# Mutating a helical minibinder against PhoU

The target was PhoU, a bacterial accessory protein of the phosphate-specific transport system.

Target sequence: MNTRTILNTKLDNIREEVFRMAALVEENLASAATALREGDPDLAGMVKVSDTLVDSLQLTIEDETAALMATQSPVARDLRELVCVFKLTGNLERAGDYAVHLARAAAKLSGDPSLRCLDRLDSMAKTGGQMIRAAMEAYRNHDAAAARRTAAMDDDIDWEHRALTEELLTLIRKHPELTKKAVRILSVSGFLERLGDHVTNICEAVIYMVESKHEELN

The binder was a 64-residue miniprotein that met PhoU with two helices.

Starting sequence: MSPEEQREFDEEQMSFIRELLHRLRYFLRKAREAGDNSAAAVAEKARLERIIRKLEAKLKRLDQ

Computed backbone of the complex, before any changes:
Amino acid sequence: MNTRTILNTKLDNIREEVFRMAALVEENLASAATALREGDPDLAGMVKVSDTLVDSLQLTIEDETAALMATQSPVARDLRELVCVFKLTGNLERAGDYAVHLARAAAKLSGDPSLRCLDRLDSMAKTGGQMIRAAMEAYRNHDAAAARRTAAMDDDIDWEHRALTEELLTLIRKHPELTKKAVRILSVSGFLERLGDHVTNICEAVIYMVESKHEELN
Amino acid sequence: MSPEEQREFDEEQMSFIRELLHRLRYFLRKAREAGDNSAAAVAEKARLERIIRKLEAKLKRLDQ
């Protein structure tokens, strides 16, 4: 097997591991949202355990990337993809951390004050999951336009977060005894907003990878 | 590749290798601080050290 075929085989393996990592983060986010709605501590505990797999995949991918850079001579396009992968895994790990924070919040939000707050948080989590899936498809397809469209979905999460913040501030003014619950709901909303930010960073990495390929040298 | 394109490519490689080194050095430090002396932990530390040495050598060569 020649040097180019070895490099391509290693890149294919890294890609598959990145897709597996992203799928786990998406699944953990969905489970964390379910745990929050239902107040299910068993499901919350499962998210925390599953995130150790996300952390392990990050380390494996970063190690394989480093070994590839140490032992192989990637061409410019492969270097740009490896840089993108490094950014993808860092942001996916951060997104996974926020899914764990959501799941832990489920254990503390006994007797959630309203169904409307749950619906808004659920909508934000669904949008976050859709963004992860769409960002990874943009990476797979080297599709900068899709990455831009995906990044724009973060506006929906940001808007929901700001709207919920105003609603909860109004609630606190009228019902100061609910301040602790309102702050916890805001904290959860903030975790979802931060998750969206990390997916936007993934989209930016994909755009940079794709558009820097102008050195393809026609 | 033009000489300017080659310089840009070398600079991209060096920048990325520096990021990888920063990350690997952090993990090696944490692994040493953990005090885990199992055969698996010893092998992992040795592997990290070997990769770090190869990346340092490559960085030095590119920086000439």

The site on PhoU was mostly helical. It included acidic Glu62 and Asp63, the small side chains of Ala66, Ala67 and Ala70, a loop around Gln72, and the hydrophobic residues Met69, Leu79, Leu82, Val83 and Phe86.

All structures and outcomes here were computed, and none was measured in an assay. Mutations were made only in the binder, and each design was compared with the parent sequence, the best design up to that point.

## Lys58 to Arg

Set against the parent sequence, this design had inferior predicted binding. Both lysine and arginine hydrogen-bonded to the backbone of target Met69 and Gln72, so the contacts did not explain the difference. Lys58 stayed.

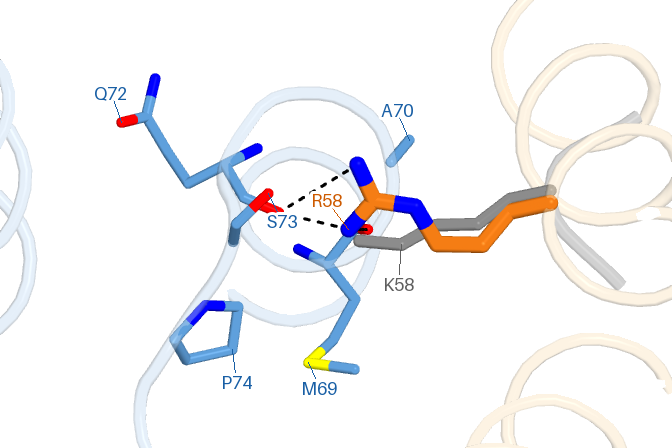
Lys58 to Arg near target Met69 and Gln72, with the old side chain gray, the new one orange and target residues blue. Throughout, dashed lines are the polar contacts of just the one model drawn; the text follows the consensus of the predictions, so the two can differ.

## Arg47 to Lys

This mutation was flagged as probably binding far more loosely than the parent sequence. Arg47, on the second helix, had formed a salt bridge with target Asp63, whereas the lysine design could not be placed reliably. Positive charge alone was apparently not enough here, and arginine was retained.

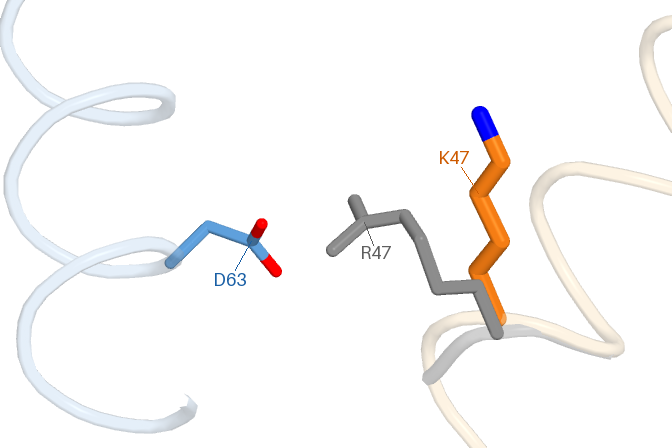
Arg47 to Lys beside target Asp63, with the variant laid onto the parent's pose.

## Glu5 to Gln and Leu55 to Pro

This design was predicted to be a far worse binder and was discarded. Glu5 had touched target Leu217, and Leu55 had rested against target Met69 and Ala70. No dependable pose remained. Proline lacks a backbone amide hydrogen and may have disrupted the second helix, although its effect was not isolated.

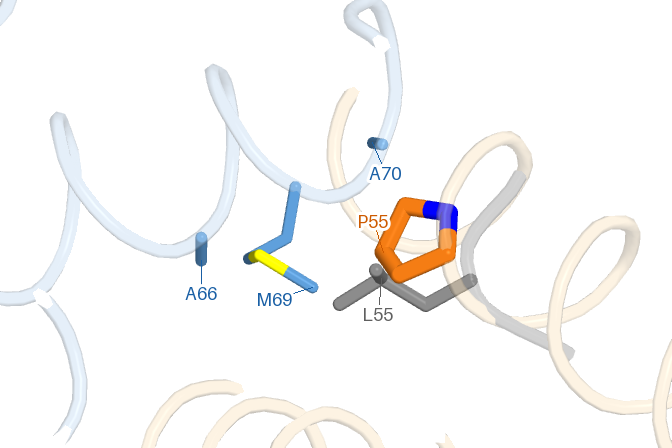
Leu55 to Pro, overlaid on the parent's pose near target Ala66, Met69 and Ala70.

## Glu19 to Asp

With this mutation, the binder was expected to hold PhoU more loosely. Glu19 had only grazed target Phe86, yet shortening it by one carbon left the binding pose uncertain. So slight a contact offered little explanation, and the mutation was dropped.

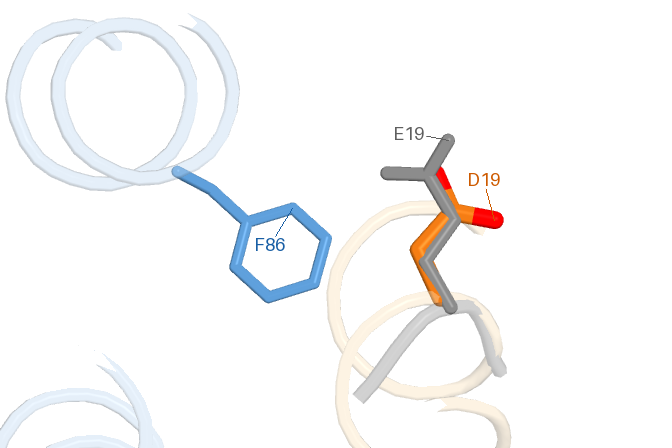
Glu19 to Asp near target Phe86, shown in the parent's pose.

## Glu12 to Gln and Phe16 to Trp

Compared with the parent sequence, the pair gave far inferior computed binding. Glu12 had made a salt bridge with target Arg80, while Phe16 lay among target Thr65, Met69, Leu79, Leu82, Val83 and Phe86. The new design had no reliable placement. Lost charge pairing, crowding by the larger ring, or both could have been responsible. Neither mutation was kept.

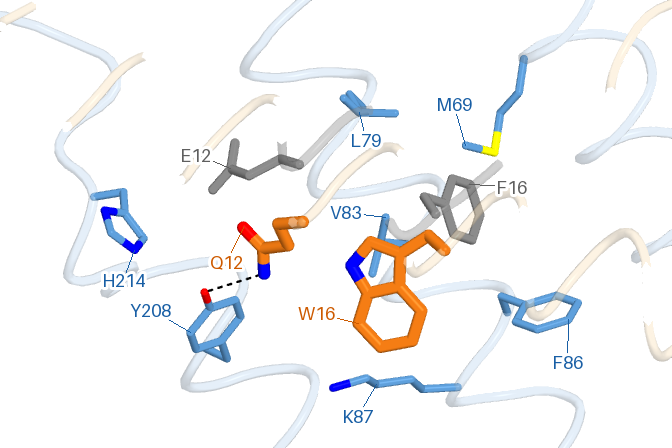
Glu12 to Gln and Phe16 to Trp among target Met69, Leu79, Val83, Phe86 and Tyr208.

## Phe16 to Leu

The prediction flagged this design as far tighter, and it became the parent sequence. Leu16 kept contact with target Met69, Leu82, Val83 and Phe86 but gave up Thr65 and Leu79. Meanwhile, binder Glu12 gained contact with target Val83 and Tyr208, and binder Glu19 settled against target Phe86. The smaller hydrophobic side chain plausibly fitted the patch better, letting neighbouring residues on the first helix approach.

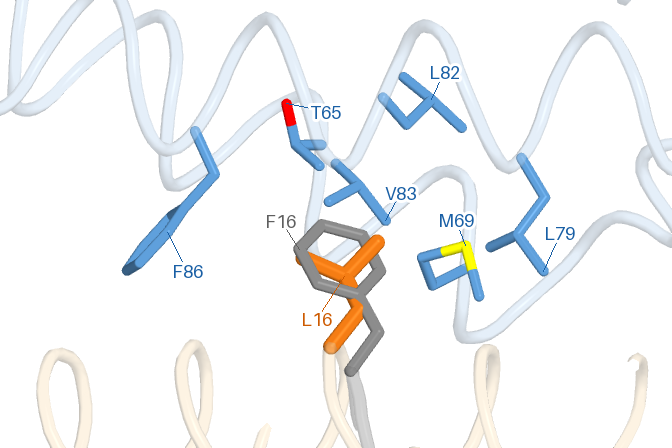
Phe16 to Leu amid target Thr65, Met69, Leu79, Leu82, Val83 and Phe86.

## Glu12 to Ala and Glu44 to Tyr

This design was modelled as a better binder, and both mutations were carried forward. Glu12 had touched target Leu79, Val83 and Tyr208, hydrogen-bonding to the last, whereas alanine only brushed Leu79. Glu44 had sat near the like charge of target Asp63, and tyrosine made no steady contact. Binder Ile51 also picked up target Ala67. Relief of charge repulsion may have outweighed the lost contacts, but neither mutation was tested alone.

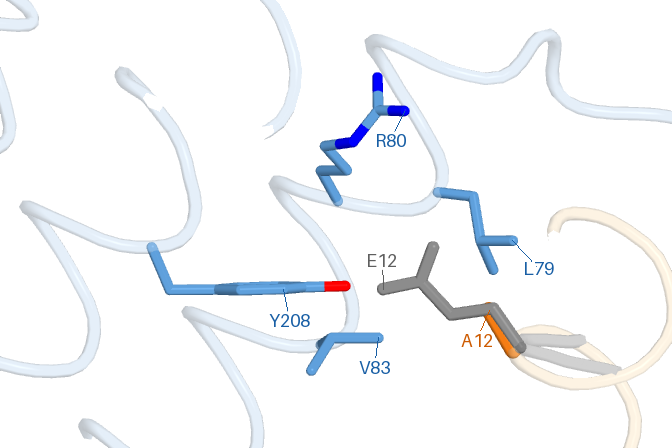
Glu12 to Ala near target Leu79, Arg80, Val83 and Tyr208.

## Ile17 to Trp and Arg23 to Asn

Once these mutations were made, predicted binding became far looser. Ile17 had contacted target Met69, and Arg23 had lain against target Phe86 and Glu62, forming a salt bridge with the latter. No trustworthy pose emerged. Short, neutral asparagine could not replace that bridge, and tryptophan may have been too bulky. The parent sequence stood.

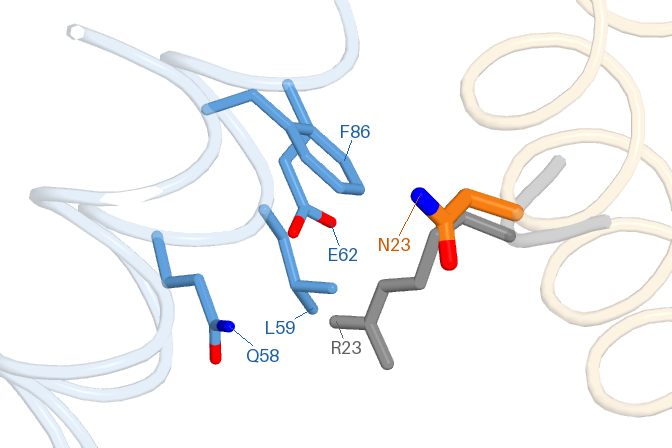
Arg23 to Asn, superimposed on the parent's pose near target Glu62 and Phe86.

## Leu48 to Ser and Leu55 to Tyr

Against the parent sequence, this design's modelled binding was far inferior, and it was set aside. Leu48 had scarcely reached target Asp63, while Leu55 had covered target Ala66, Met69 and Ala70. The new complex was too uncertain to interpret. Tyrosine may have crowded that surface, or serine may have destabilized the binder's own helix.

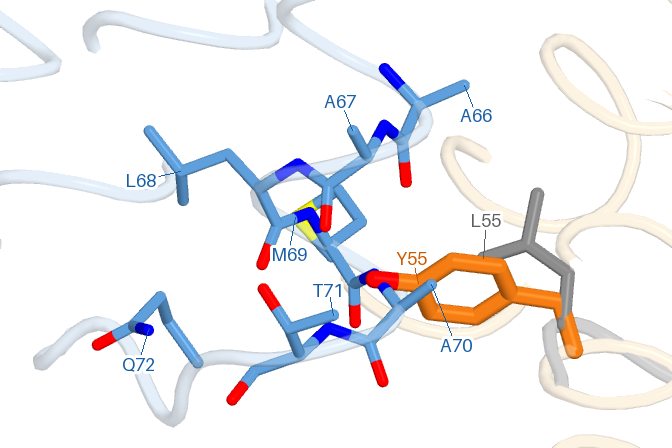
Leu55 to Tyr, placed in the parent's pose beside target Ala66, Met69 and Ala70.

## Glu19 to Tyr

This design was flagged as probably much looser than the parent sequence and was not kept. Tyrosine preserved the contact with target Phe86 and added a hydrogen bond to target Glu62, but binder Leu20 and Arg23 both lost their packing against Phe86. The ring seemed to displace its neighbours, at a cost the new bond did not repay.

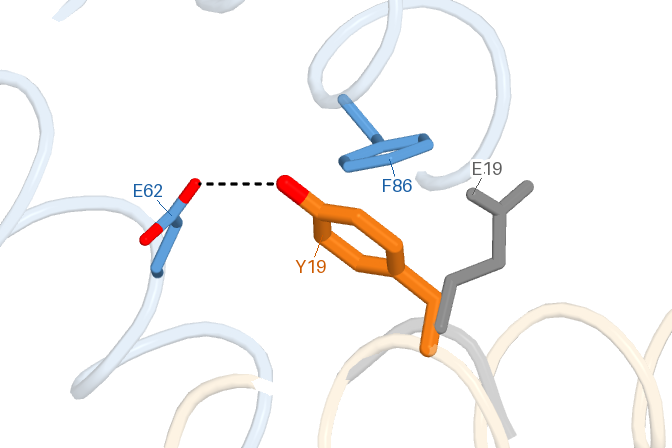
Glu19 to Tyr beside target Glu62 and Phe86.

## Phe9 to Val and Leu55 to Phe

The pair made a far worse predicted binder and was rejected. Phe9 had spanned target Val75, Ala76 and Leu79, and Leu55 had met target Ala66, Met69 and Ala70. Without a credible new pose, lost reach at position 9 and excess bulk at position 55 both remained possible causes.

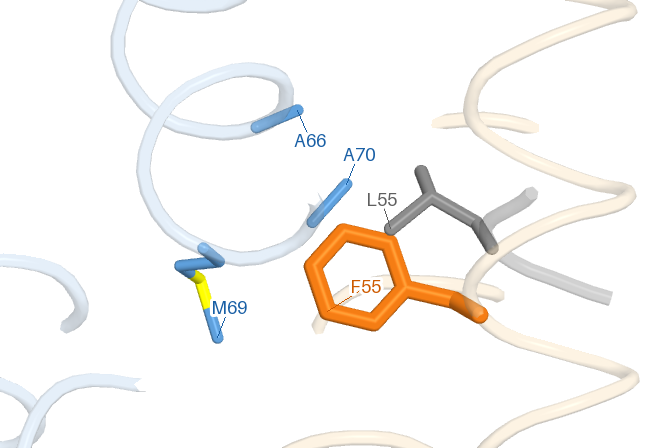
Leu55 to Phe near target Ala66, Met69 and Ala70.

## Glu19 to Met and Arg47 to Trp

With these mutations, the binder was predicted to grip PhoU more tightly, and the design became the parent sequence. Met19 maintained contact with target Phe86. Trp47 traded the salt bridge for packing against target Asp63 and Ala67. Binder Tyr44 now touched and hydrogen-bonded to that aspartate, while binder Gln13 reached target Met69. Tyrosine may have taken over arginine's polar role as nonpolar packing improved, though the gain belonged to the two mutations jointly.

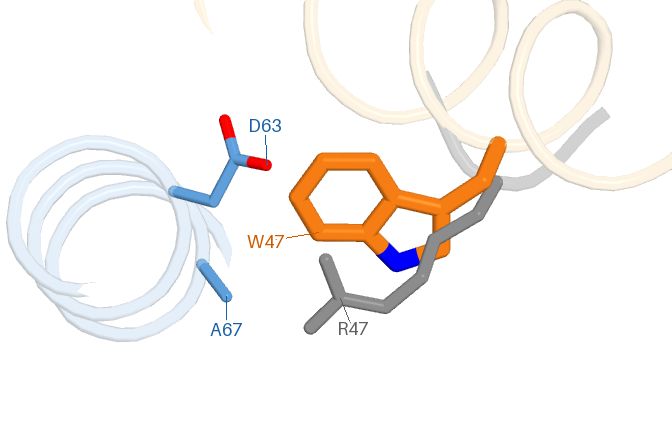
Arg47 to Trp beside target Asp63 and Ala67.

## Gln13 to Leu and Trp47 to Ala

Set beside the parent sequence, this design showed far inferior computed binding. Gln13 had contacted target Met69 and Leu79, and Trp47 had covered target Asp63 and Ala67. The binder no longer found a convincing position. Removing the large ring was a plausible cause, but the mutation at position 13 could also have mattered. Both were dropped.

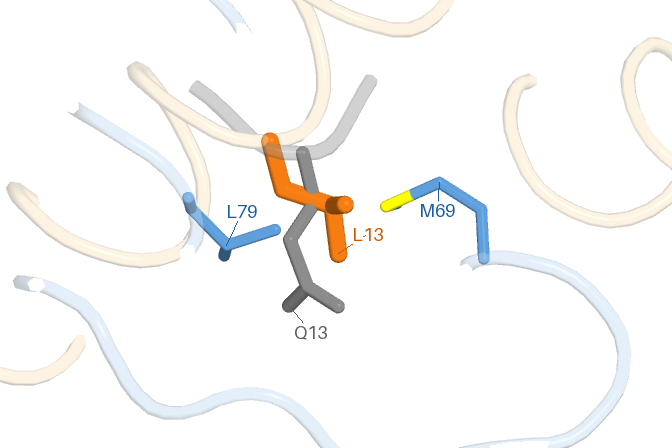
Gln13 to Leu near target Met69 and Leu79.

## Leu20 to Asn and Lys58 to Val

The prediction marked this pair as looser, so the parent sequence remained. Leu20 had nestled among target Thr65, Ala66, Met69 and Phe86, while Lys58 hydrogen-bonded to the backbone of target Met69 and Gln72. The binder now took a different pose, in which Asn20 bonded to that backbone and touched Met69, and Val58 had no stable partner. The new polar contacts apparently did not compensate for the old arrangement.

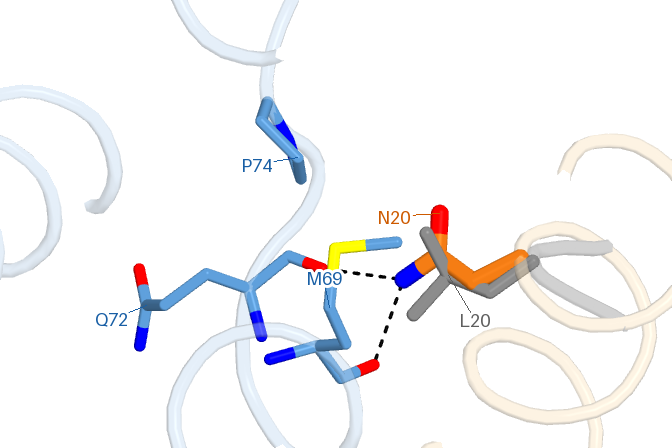
Leu20 to Asn near target Met69, Gln72 and Pro74, with the old binder laid onto the new pose.

## Leu20 to Met and Ile51 to Phe

This design was computed to be a much worse binder and went no further. Leu20 had occupied the space by target Met69 and Phe86, and Ile51 had lain over target Ala66, Ala67 and Ala70. The new pose was unreliable. Alanines allow helices to approach closely, so there may have been little room for longer or larger side chains, even hydrophobic ones.

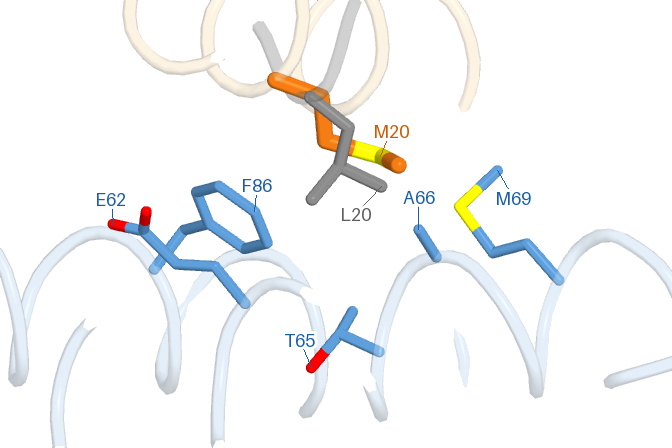
Leu20 to Met among target Glu62, Thr65, Ala66, Met69 and Phe86.

## Met19 to Val and Arg23 to Val

With both valines in place, the binder was expected to bind far more loosely. Met19 and Arg23 had each touched target Phe86, and the arginine had paired with target Glu62. No clear binding mode survived. Valine is short, uncharged and a poor helix former, any of which might have contributed. The parent sequence was unchanged.

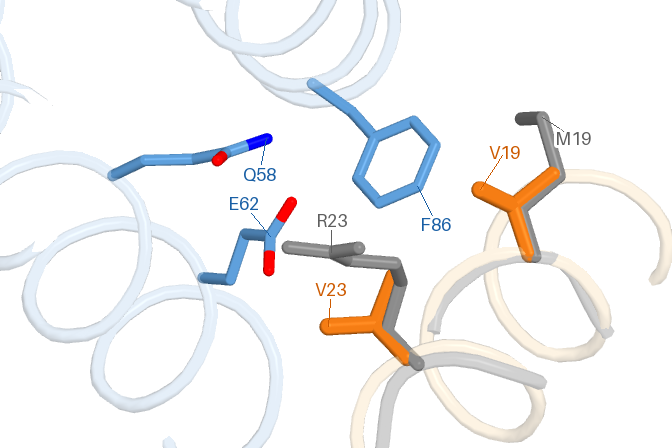
Met19 to Val and Arg23 to Val, overlaid on the parent's pose near target Gln58, Glu62 and Phe86.

## Phe27 to His and Tyr44 to Arg

Predicted binding was indistinguishable from that of the parent sequence, which was retained. Histidine rested on target Leu59 as phenylalanine had. Arg44 replaced tyrosine's hydrogen bond and packing at target Asp63 with a salt bridge. Either way of engaging the aspartate seemed workable, although opposing effects of the two mutations could have cancelled.

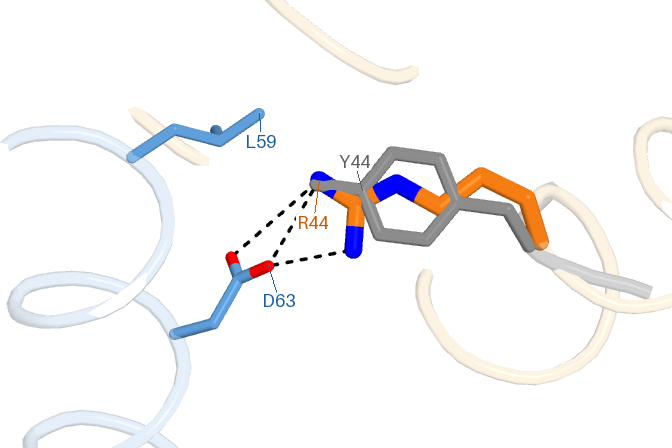
Tyr44 to Arg near target Leu59 and Asp63.

## Trp47 to Phe and Lys54 to Leu

This design was flagged as probably binding about as well as the parent sequence and was not adopted. Phe47 preserved the packing against target Asp63 and Ala67, and Leu54 touched target Ala70 as lysine had. A smaller aromatic face appeared sufficient at position 47, at least in this pairing.

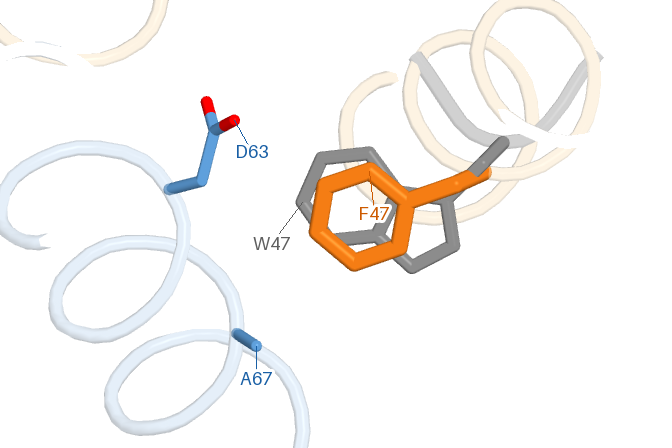
Trp47 to Phe beside target Asp63 and Ala67.

## The resulting design

The best design carried Glu12 to Ala, Phe16 to Leu, Glu19 to Met, Glu44 to Tyr and Arg47 to Trp. Its predicted binding was far better than that of the starting sequence, and its interface was modelled with confidence.

Final sequence: MSPEEQREFDEAQMSLIRMLLHRLRYFLRKAREAGDNSAAAVAYKAWLERIIRKLEAKLKRLDQ

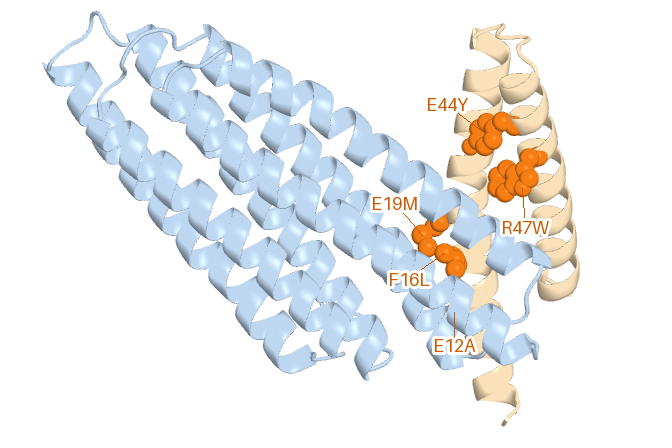
The whole final complex, with PhoU pale blue, the binder pale orange and side chains that differ from the start as orange spheres.

## What PhoU wanted from a binder

On the binder's first helix, the predictions favored moderately sized hydrophobic side chains around target Met69 and Phe86. Leucine at position 16 had the clearest support, and it was accompanied by Ile17, Leu20 and flexible Met19. Binder Phe9, Ala12 and Gln13 covered target Leu79, while binder Arg23 supplied a long, positive partner for target Glu62.

On the second helix, the favored designs placed aliphatic Ile51 and Leu55 over the target's alanines and used Lys58 to reach its backbone. Near target Asp63, they had a hydrogen-bond donor or positive charge at binder position 44 and an aromatic ring at position 47.

Single mutations argued against phenylalanine at binder position 16, aspartate or tyrosine at 19, lysine at 47 and arginine at 58. Less certainly, because the mutations came in pairs, the predictions disfavored an acid at 44, loss of Arg23, small residues at 9 or 47, replacement of Leu20, proline within the second helix, and bulky rings at 17, 51 or 55.